The site on the target, a DUF3168 domain-containing protein from Bordetella, posed a problem of mixed chemistry. Aromatic and aliphatic side chains lay among polar groups and loop backbone, so a nanobody had to cover nonpolar surface while replacing any hydrogen bonds to water that it displaced. Nothing here was measured: all structures and effects on binding were predicted.

Target sequence: MNQWEVQVAIYQRLTTDAPVVSLVGTRVYDDVPQNTVFPYIVIGEASAVEWSQDCGLGADTDVVIHVWDRPSQAGGPQGRKRTKQILQAVYESLHRYNLPIDDTYCVDLQATFQETFLDPDGITRHGVIRFRLLTTYS

Starting nanobody, the first lead: QVQLVESGGGLVQAGGSLRLSCVVSGSISDNTAMGWYRQAPGKQRELVAAINNDGSTAYVDSVKGRFTISKDNAKKTVYLQMNSLKPEDTADYFCNLVEFGSRNSDVWGQGTQVTVSS

Co-folded model of the target and the binder:
């Protein structure tokens, strides 16, 4: 399993899904640019464990997606409302979606965890959503 | 270094149409998304439409059914066809490119002005 291809597939899905794009635009990153405008999404590291089944091998991949917002700088509703809206849009975009990945079959994609935080600076909102992706090699 | 140049803006009466073009110069990877944003005076820049490398598109509700984003890979150009224009569409329109996995992932053009008169 190429973990990079998983992150790219998630990127491609999120950047063309209208509910997500309407909230963050094109701002879906791997490596966050300096002076980034809020809000934005970061596709975090993927970690994979090989698994086997009757017909062959596959991967059980965990992927973390981060949402960052700072209403004091970017405008929008105070509190965590927009952070939660973005998390919900990401959830709906990916949960149980048949994610197209070269040379693999997406068996399942599930959200396993989500949470929102206010960073220690008191102004930055951070959302986290985790997905479990089961794939088999072709 | 990737650069974006917009063109096609101008003055048009309400109900009219314009086609914006964004020419991409430089090398880009397959992991890109492009979009059109607009900014009215005194307001924040807002998304209008996005298109990814496979040609899939997304639109904000205020333009859905009226605007169409498209691309021509041979010309390295992204278009925004704007139909049924309203005075509320008056803004500077900016082309944007984000390249996933790049340190300099966020590229903007200089913009082209669209003015819709009633």
């Amino acid at each position: 399993m190429n973990q990079w291809e998983v992150q790219v597939a998630i990127y491609q899905r999120l950047t063309t899904d209208a509910p997500v794009v309407s909230l963050v635009g094109t701002r879906v990153y791997d490596d966050v640019p300096q002076n980034t405008v809020f809000p934005y999404i970061v596709i975090g590291e993927a970690s994979a464990v090989e698994w086997s089944q009757d017909c062959g091998l596959g991967a059980d991949t965990d992927v973390v997606i981060h949402v960052w917002d700072r209403p004091s700088q970017a405008g929008g509703p105070q509190g965590r409302k927009r952070t939660k809206q973005i998390l919900q849009a990401v959830y709906e975009s990916l949960h149980r979606y048949n994610l197209p990945i070269d040379d693999t079959y997406c068996v399942d994609l599930q959200a396993t965890f989500q949470e929102t935080f206010l960073d220690p600076d008191g102004i930055t909102r951070h959302g986290v959503i985790r997905f479990r992706l089961l794939t088999t090699y072709s | 270094q990737v650069q974006l140049v917009e063109s096609g803006g101008g003055l048009v009466q309400a109900g009219g149409s314009l086609r914006l073009s964004c020419v991409v110069s430089g090398s880009i990877s397959d992991n890109t998304a492009m979009g059109w944003y607009r900014q009215a005076p005194g307001k924040q820049r807002e998304l209008v439409a996005a298109i990814n490398n496979d040609g899939s598109t997304a639109y904000v509700d205020s333009v859905k059914g009226r605007f169409t984003i498209s691309k021509d890979n041979a010309k390295k150009t992204v278009y925004l066809q704007m139909n049924s224009l309203k005075p509320e569409d008056t803004a500077d329109y900016f082309c944007n490119l984000v390249e996933f996995g790049s340190r300099n992932s966020d590229v903007w053009g200089q913009g082209t002005q669209v003015t819709v008169s009633s």

Residues were numbered sequentially along each chain, not by an antibody scheme.

## Mutant 1: S56→Q + N96→R

Binder S56, in CDR2, rested against target T16, and N96, in CDR3, hydrogen-bonded to target T26. With S56→Q + N96→R introduced, binding was predicted to weaken greatly, and the starting design remained the current lead. No reliable complex emerged. Arginine may have been too long for the space beside T26, but the two edits could not be separated.

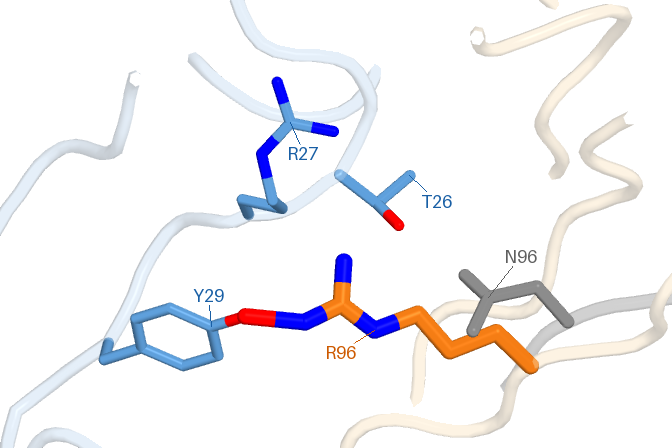
Binder edit N96→R near target T26, R27 and Y29, with the old side chain gray, the new one orange and target residues blue. Here and below, any dashes link polar atoms that lie close in one sampled model; only those that persist from model to model count as bonds in the text.

## Mutant 2: T32→Y

Binder T32, in CDR1, only grazed target Y11. The computed binding call for T32→Y was an improvement, and this mutant became the current lead. Tyrosine also made little contact with Y11, although binder D106 gained packing against target Y29. The larger residue may have supported the binder's loops, but its own contacts did not explain the gain.

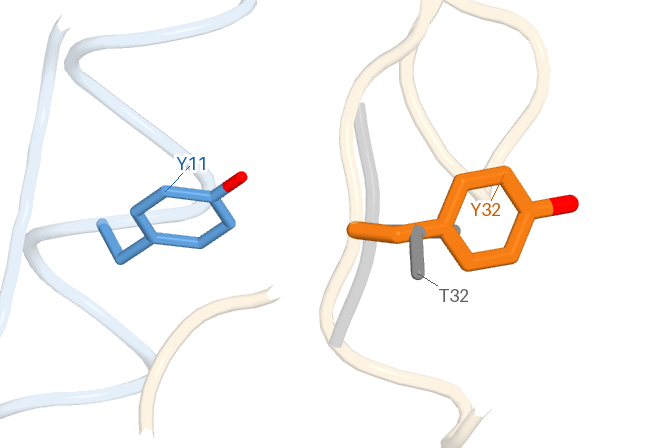
Binder edit T32→Y near target Y11.

## Mutant 3: D106→K

Binder D106, in CDR3, hydrogen-bonded to target Y29 and lay against Y29 and P33. The predicted grip of the D106→K mutant loosened sharply, and the edit was dropped. The complex could not be modelled with confidence. Lysine reversed the charge and could not accept a hydrogen bond from the tyrosine hydroxyl, either of which may have mattered.

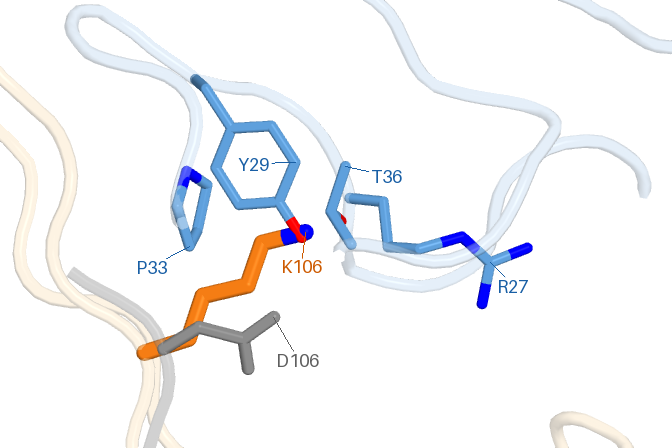
Binder edit D106→K, overlaid on the earlier design's pose, with target R27, Y29, P33 and T36.

## Mutant 4: N52→F

Binder N52, in CDR2, hydrogen-bonded to the backbone and side chain of target Q12 and touched T16. When N52→F was introduced, predicted binding fell far below that of the current lead, which was kept. No dependable pose was found. A phenyl ring could form neither hydrogen bond and was probably too bulky this close to the target helix.

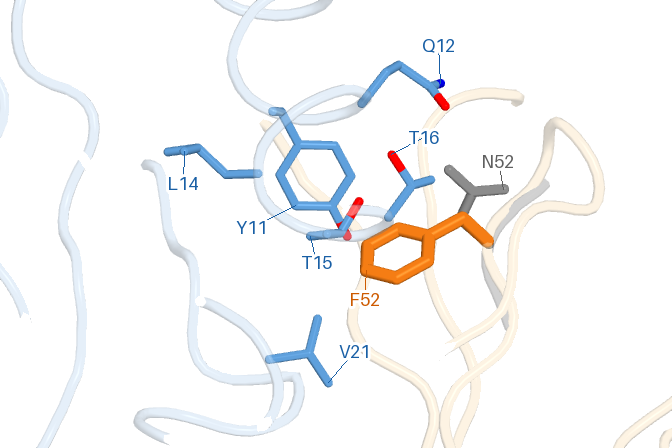
Binder edit N52→F, overlaid on the earlier design's pose, with target Y11, Q12, L14, T15, T16 and V21.

## Mutant 5: D106→N

The edit D106→N exchanged the binder carboxylate bonded to target Y29 for an amide of similar size. Binding was computed to be weaker, so aspartate stayed. N106 only brushed Y29 and P33. Binder V98 also lost its packing on target T26, while G101 gained a backbone hydrogen bond to target D30. Together with the lysine result, this suggested that the negative charge helped secure the bond to Y29.

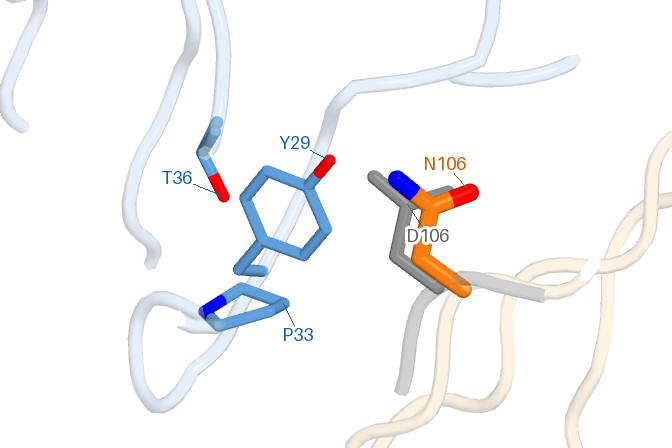
Binder edit D106→N near target Y29, P33 and T36.

## Mutant 6: Y32→G

Binder Y32 had only marginal contact with target Y11. The modelled grip of the Y32→G mutant loosened, and tyrosine was retained. Glycine's contact with Y11 was similarly faint. Since tyrosine had outperformed both threonine and glycine without adding direct contact, it plausibly acted by steadying CDR1.

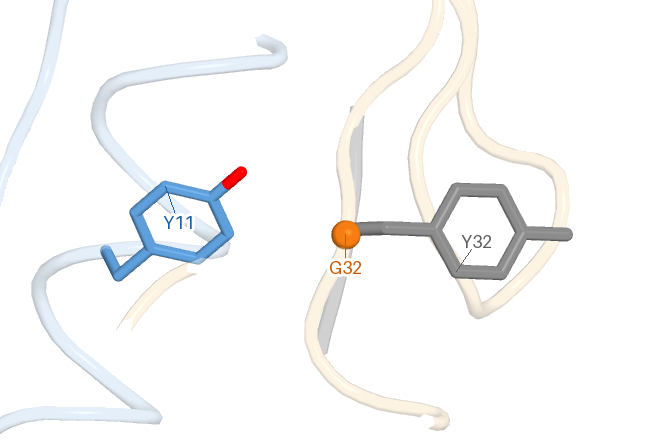
Binder edit Y32→G near target Y11.

## Mutant 7: Y32→H + D106→N

Binder Y32 skimmed target Y11, while D106 held target Y29 and touched P33. With Y32→H + D106→N, binding was expected to weaken severely, and neither edit was kept. The mutant gave no credible pose. D106→N alone had cost less, suggesting that histidine was an incomplete substitute for tyrosine, at least in this combination.

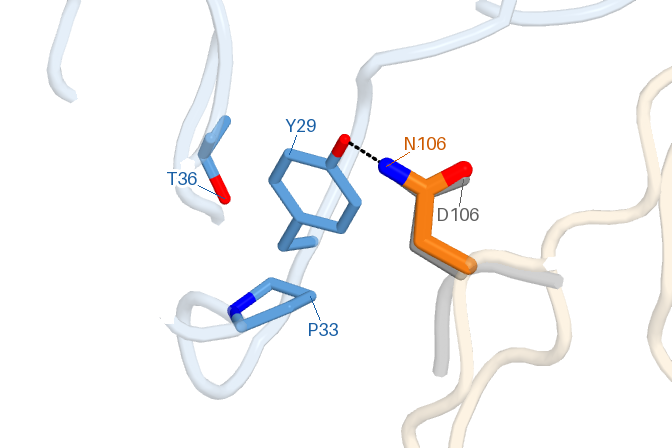
Binder edit D106→N, from the double mutant, near target Y29, P33 and T36.

## Mutant 8: A58→L

The methyl group of binder A58, in CDR2, sat against target A18 and V21. For A58→L, the prediction was much weaker binding, leaving the current lead in place. Leucine touched the same two residues and gained no new partner. Its chemistry suited these nonpolar neighbours, so the penalty probably came from excess bulk where the proteins approached closely.

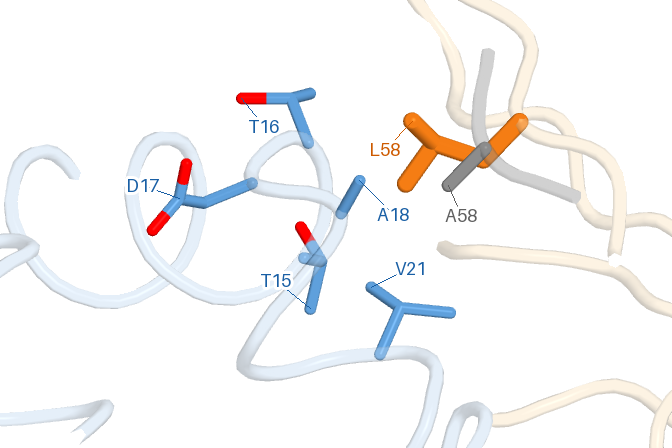
Binder edit A58→L near target T15, T16, D17, A18 and V21.

## Mutant 9: F100→I

Binder F100, in CDR3, nestled among target W4, Q7, V8, Y11, Y29, D30 and I43. The computed grip of the F100→I mutant loosened, and phenylalanine stayed. Isoleucine still reached W4, V8, Y11 and D30 but lost Q7, Y29 and I43. Binder G101 gained a backbone hydrogen bond to D30, which apparently did not compensate. The shorter, branched side chain seemed unable to fill this aromatic-lined pocket.

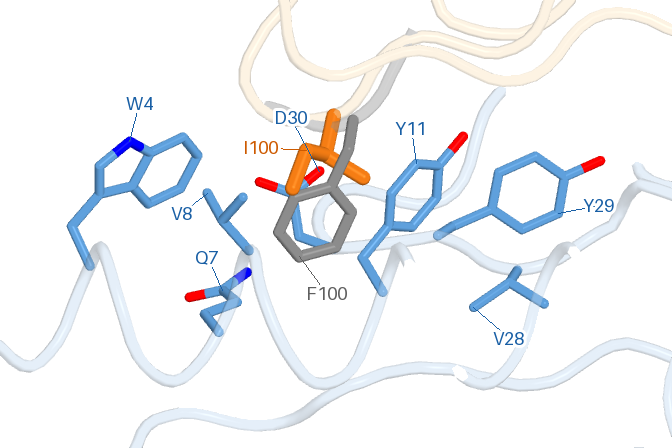
Binder edit F100→I among target W4, Q7, V8, Y11, V28, Y29 and D30.

## Mutant 10: F100→E

The edit F100→E placed a carboxylate where the binder's ring had met target W4, Y11 and their neighbours. Binding was predicted to weaken drastically, and the edit was discarded. No trustworthy complex was obtained. Beyond losing the ring's packing, glutamate would have had to shed water in a largely nonpolar pocket beside the like-charged target D30.

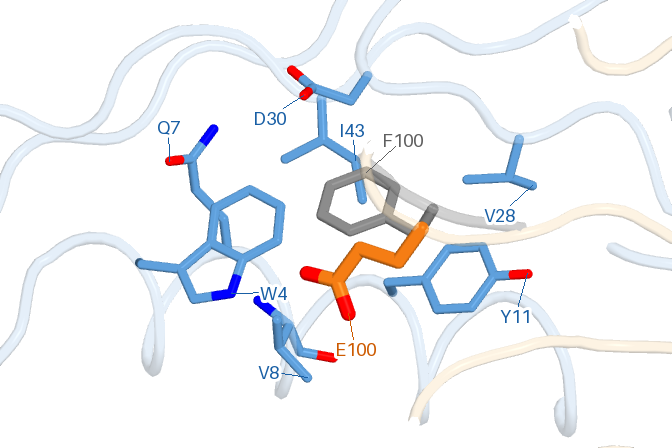
Binder edit F100→E, overlaid on the earlier design's pose, with target W4, Q7, V8, Y11, V28, D30 and I43.

## Mutant 11: S56→G + V98→N

Binder S56 touched target T16. V98, in CDR3, hydrogen-bonded through its backbone to target Y11 and contacted T26 and Y29. The computed call for S56→G + V98→N was improved binding, and both edits entered the current lead.

N98 kept the Y11 bond and Y29 contact and added hydrogen bonds to the backbone of target T26 and V28. G56 largely withdrew from T16. Elsewhere, binder N52 gained packing on target Q12, and D106 lost its packing on Y29. An amide satisfying the target's loop backbone offered a plausible explanation, but neither edit was tested alone.

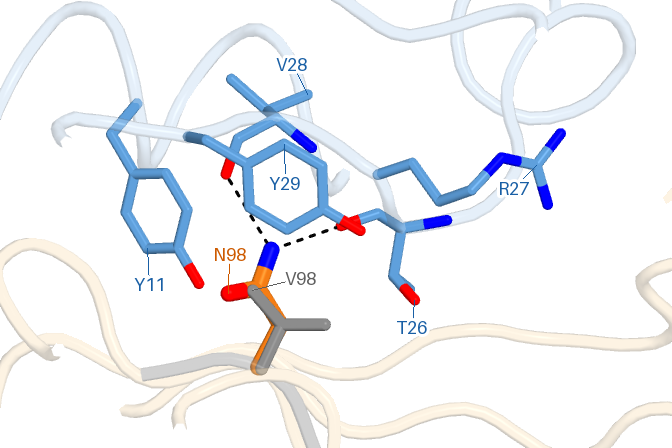
Binder edit V98→N near target Y11, T26, R27, V28 and Y29.

## Mutant 12: N31→T

Binder N31, in CDR1, lay against target V8. The predicted grip of the N31→T mutant tightened, making it the current lead. Threonine contacted both V8 and Y11, and binder N98 gained a further hydrogen bond to Y11. In exchange, N98 lost its packing on target Y29, and binder N52 lost its packing and side-chain bond with target Q12. Threonine's methyl group probably suited this nonpolar stretch of helix better than an amide.

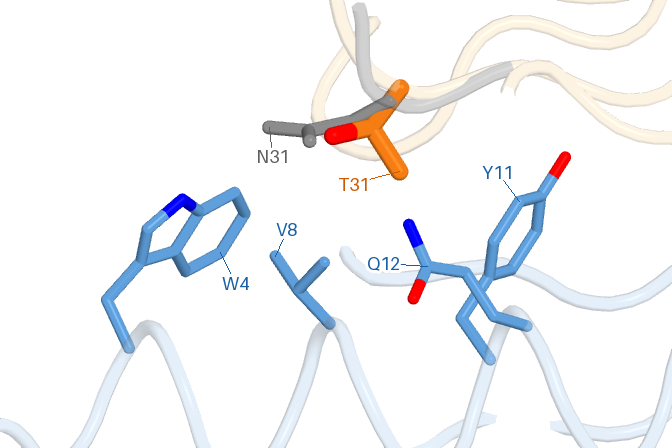
Binder edit N31→T near target W4, V8, Y11 and Q12.

## Mutant 13: N53→S + A58→S

In the binder's CDR2, N53 hardly reached target Q12, and A58 now contacted T16 and A18. With N53→S + A58→S, binding was predicted to stay about the same, and the current lead was kept. S53 stayed peripheral, while S58 touched A18 and V21. Binder N52 gained a hydrogen bond to target T15, and binder D54 and N98 gained packing on target Q12 and Y29, respectively, without net benefit. Serine, unlike leucine, seemed small enough for position 58.

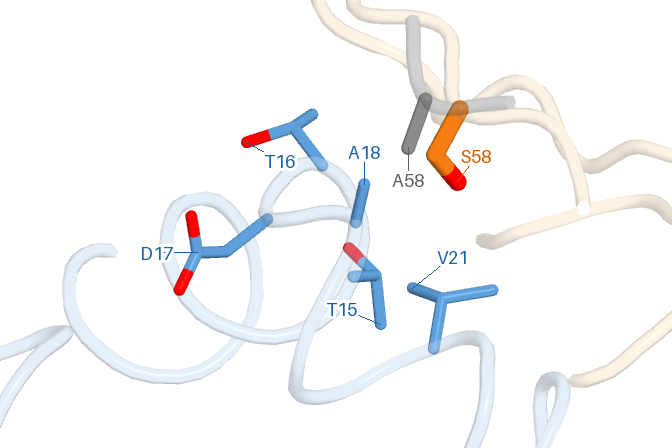
Binder edit A58→S near target T15, T16, D17, A18 and V21.

## Mutant 14: N52→K

Binder N52 still bonded to the backbone of target Q12 and touched T16. The modelled call for N52→K was far weaker binding, so asparagine remained. Lysine lay across T15 and T16 without that hydrogen bond. Binder A33 lost its packing on target Y11, and A58 shifted from T16 and A18 to V21. Binder N98 and D106 gained packing on target Y29 and P33, respectively. As with phenylalanine, a larger residue probably disturbed a close fit that depended on a short amide.

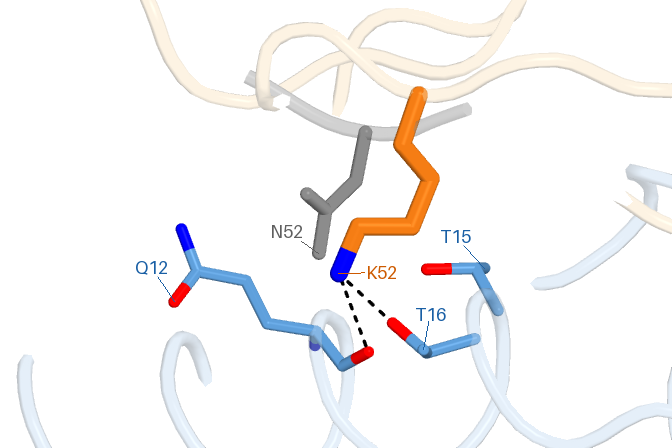
Binder edit N52→K near target Q12, T15 and T16.

## Mutant 15: N53→S

The edit N53→S was made alone, at a binder position that scarcely touched target Q12. The predicted grip neither tightened nor loosened appreciably, and the edit was not adopted. S53 and binder N52 each gained a hydrogen bond to Q12, and N98 regained packing on target Y29. Hydrogen bonds at this edge may simply have replaced equivalent ones to water. The result also implied that A58→S had been roughly neutral in mutant 13.

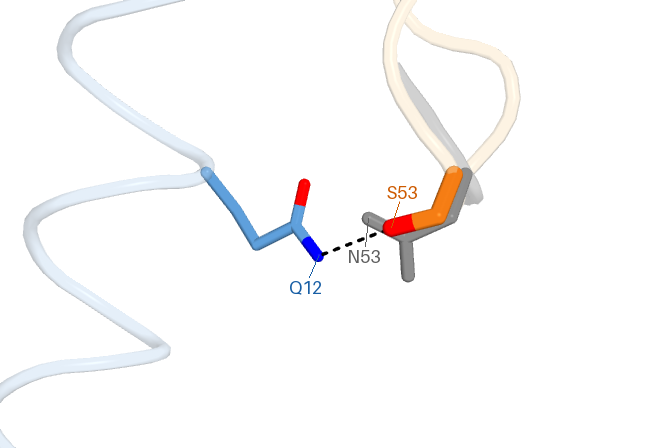
Binder edit N53→S near target Q12.

## What the predictions favored

The best design was mutant 12, which carried N31→T + T32→Y + S56→G + V98→N. It had a confidently modelled interface and was predicted to bind far better than the starting nanobody.

Final sequence: QVQLVESGGGLVQAGGSLRLSCVVSGSISDTYAMGWYRQAPGKQRELVAAINNDGGTAYVDSVKGRFTISKDNAKKTVYLQMNSLKPEDTADYFCNLNEFGSRNSDVWGQGTQVTVSS

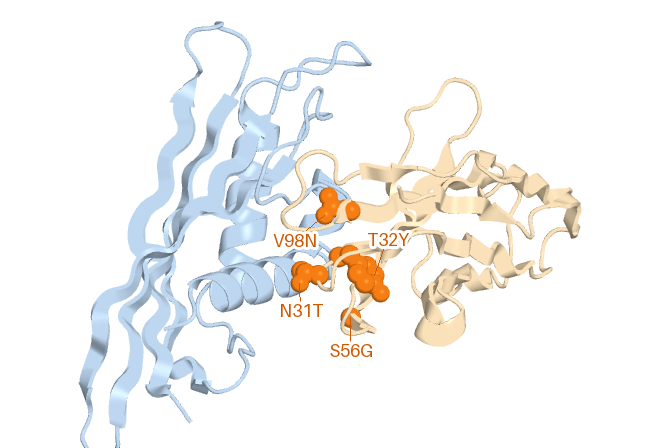
The final complex, with the target pale blue, the binder pale orange and side chains that differ from the start as orange spheres.

The predictions favored an aromatic ring at binder position 100, filling the pocket around target W4, Y11 and Y29, with short polar residues nearby. These were aspartate at 106 for target Y29, asparagine at 52 for the Q12 backbone and, on the evidence of a paired edit with G56, asparagine at 98 for Y11 and the T26 backbone. Threonine was preferred at 31 against V8 and Y11, tyrosine at 32 for apparently indirect reasons, and a small residue at 58. Position 53 tolerated serine.

Other modelled contacts were never tested individually. Binder Y37 and N96 hydrogen-bonded to target T26, A33 to Y11 through its backbone, and D54 to Q12. Binder L47 covered target V21 and G25, and binder R103 formed a salt bridge with target D31.

The predictions disfavored bulk at binder positions 52 and 58, an aliphatic or acidic replacement for F100, glycine at 32, and loss or reversal of the negative charge at 106.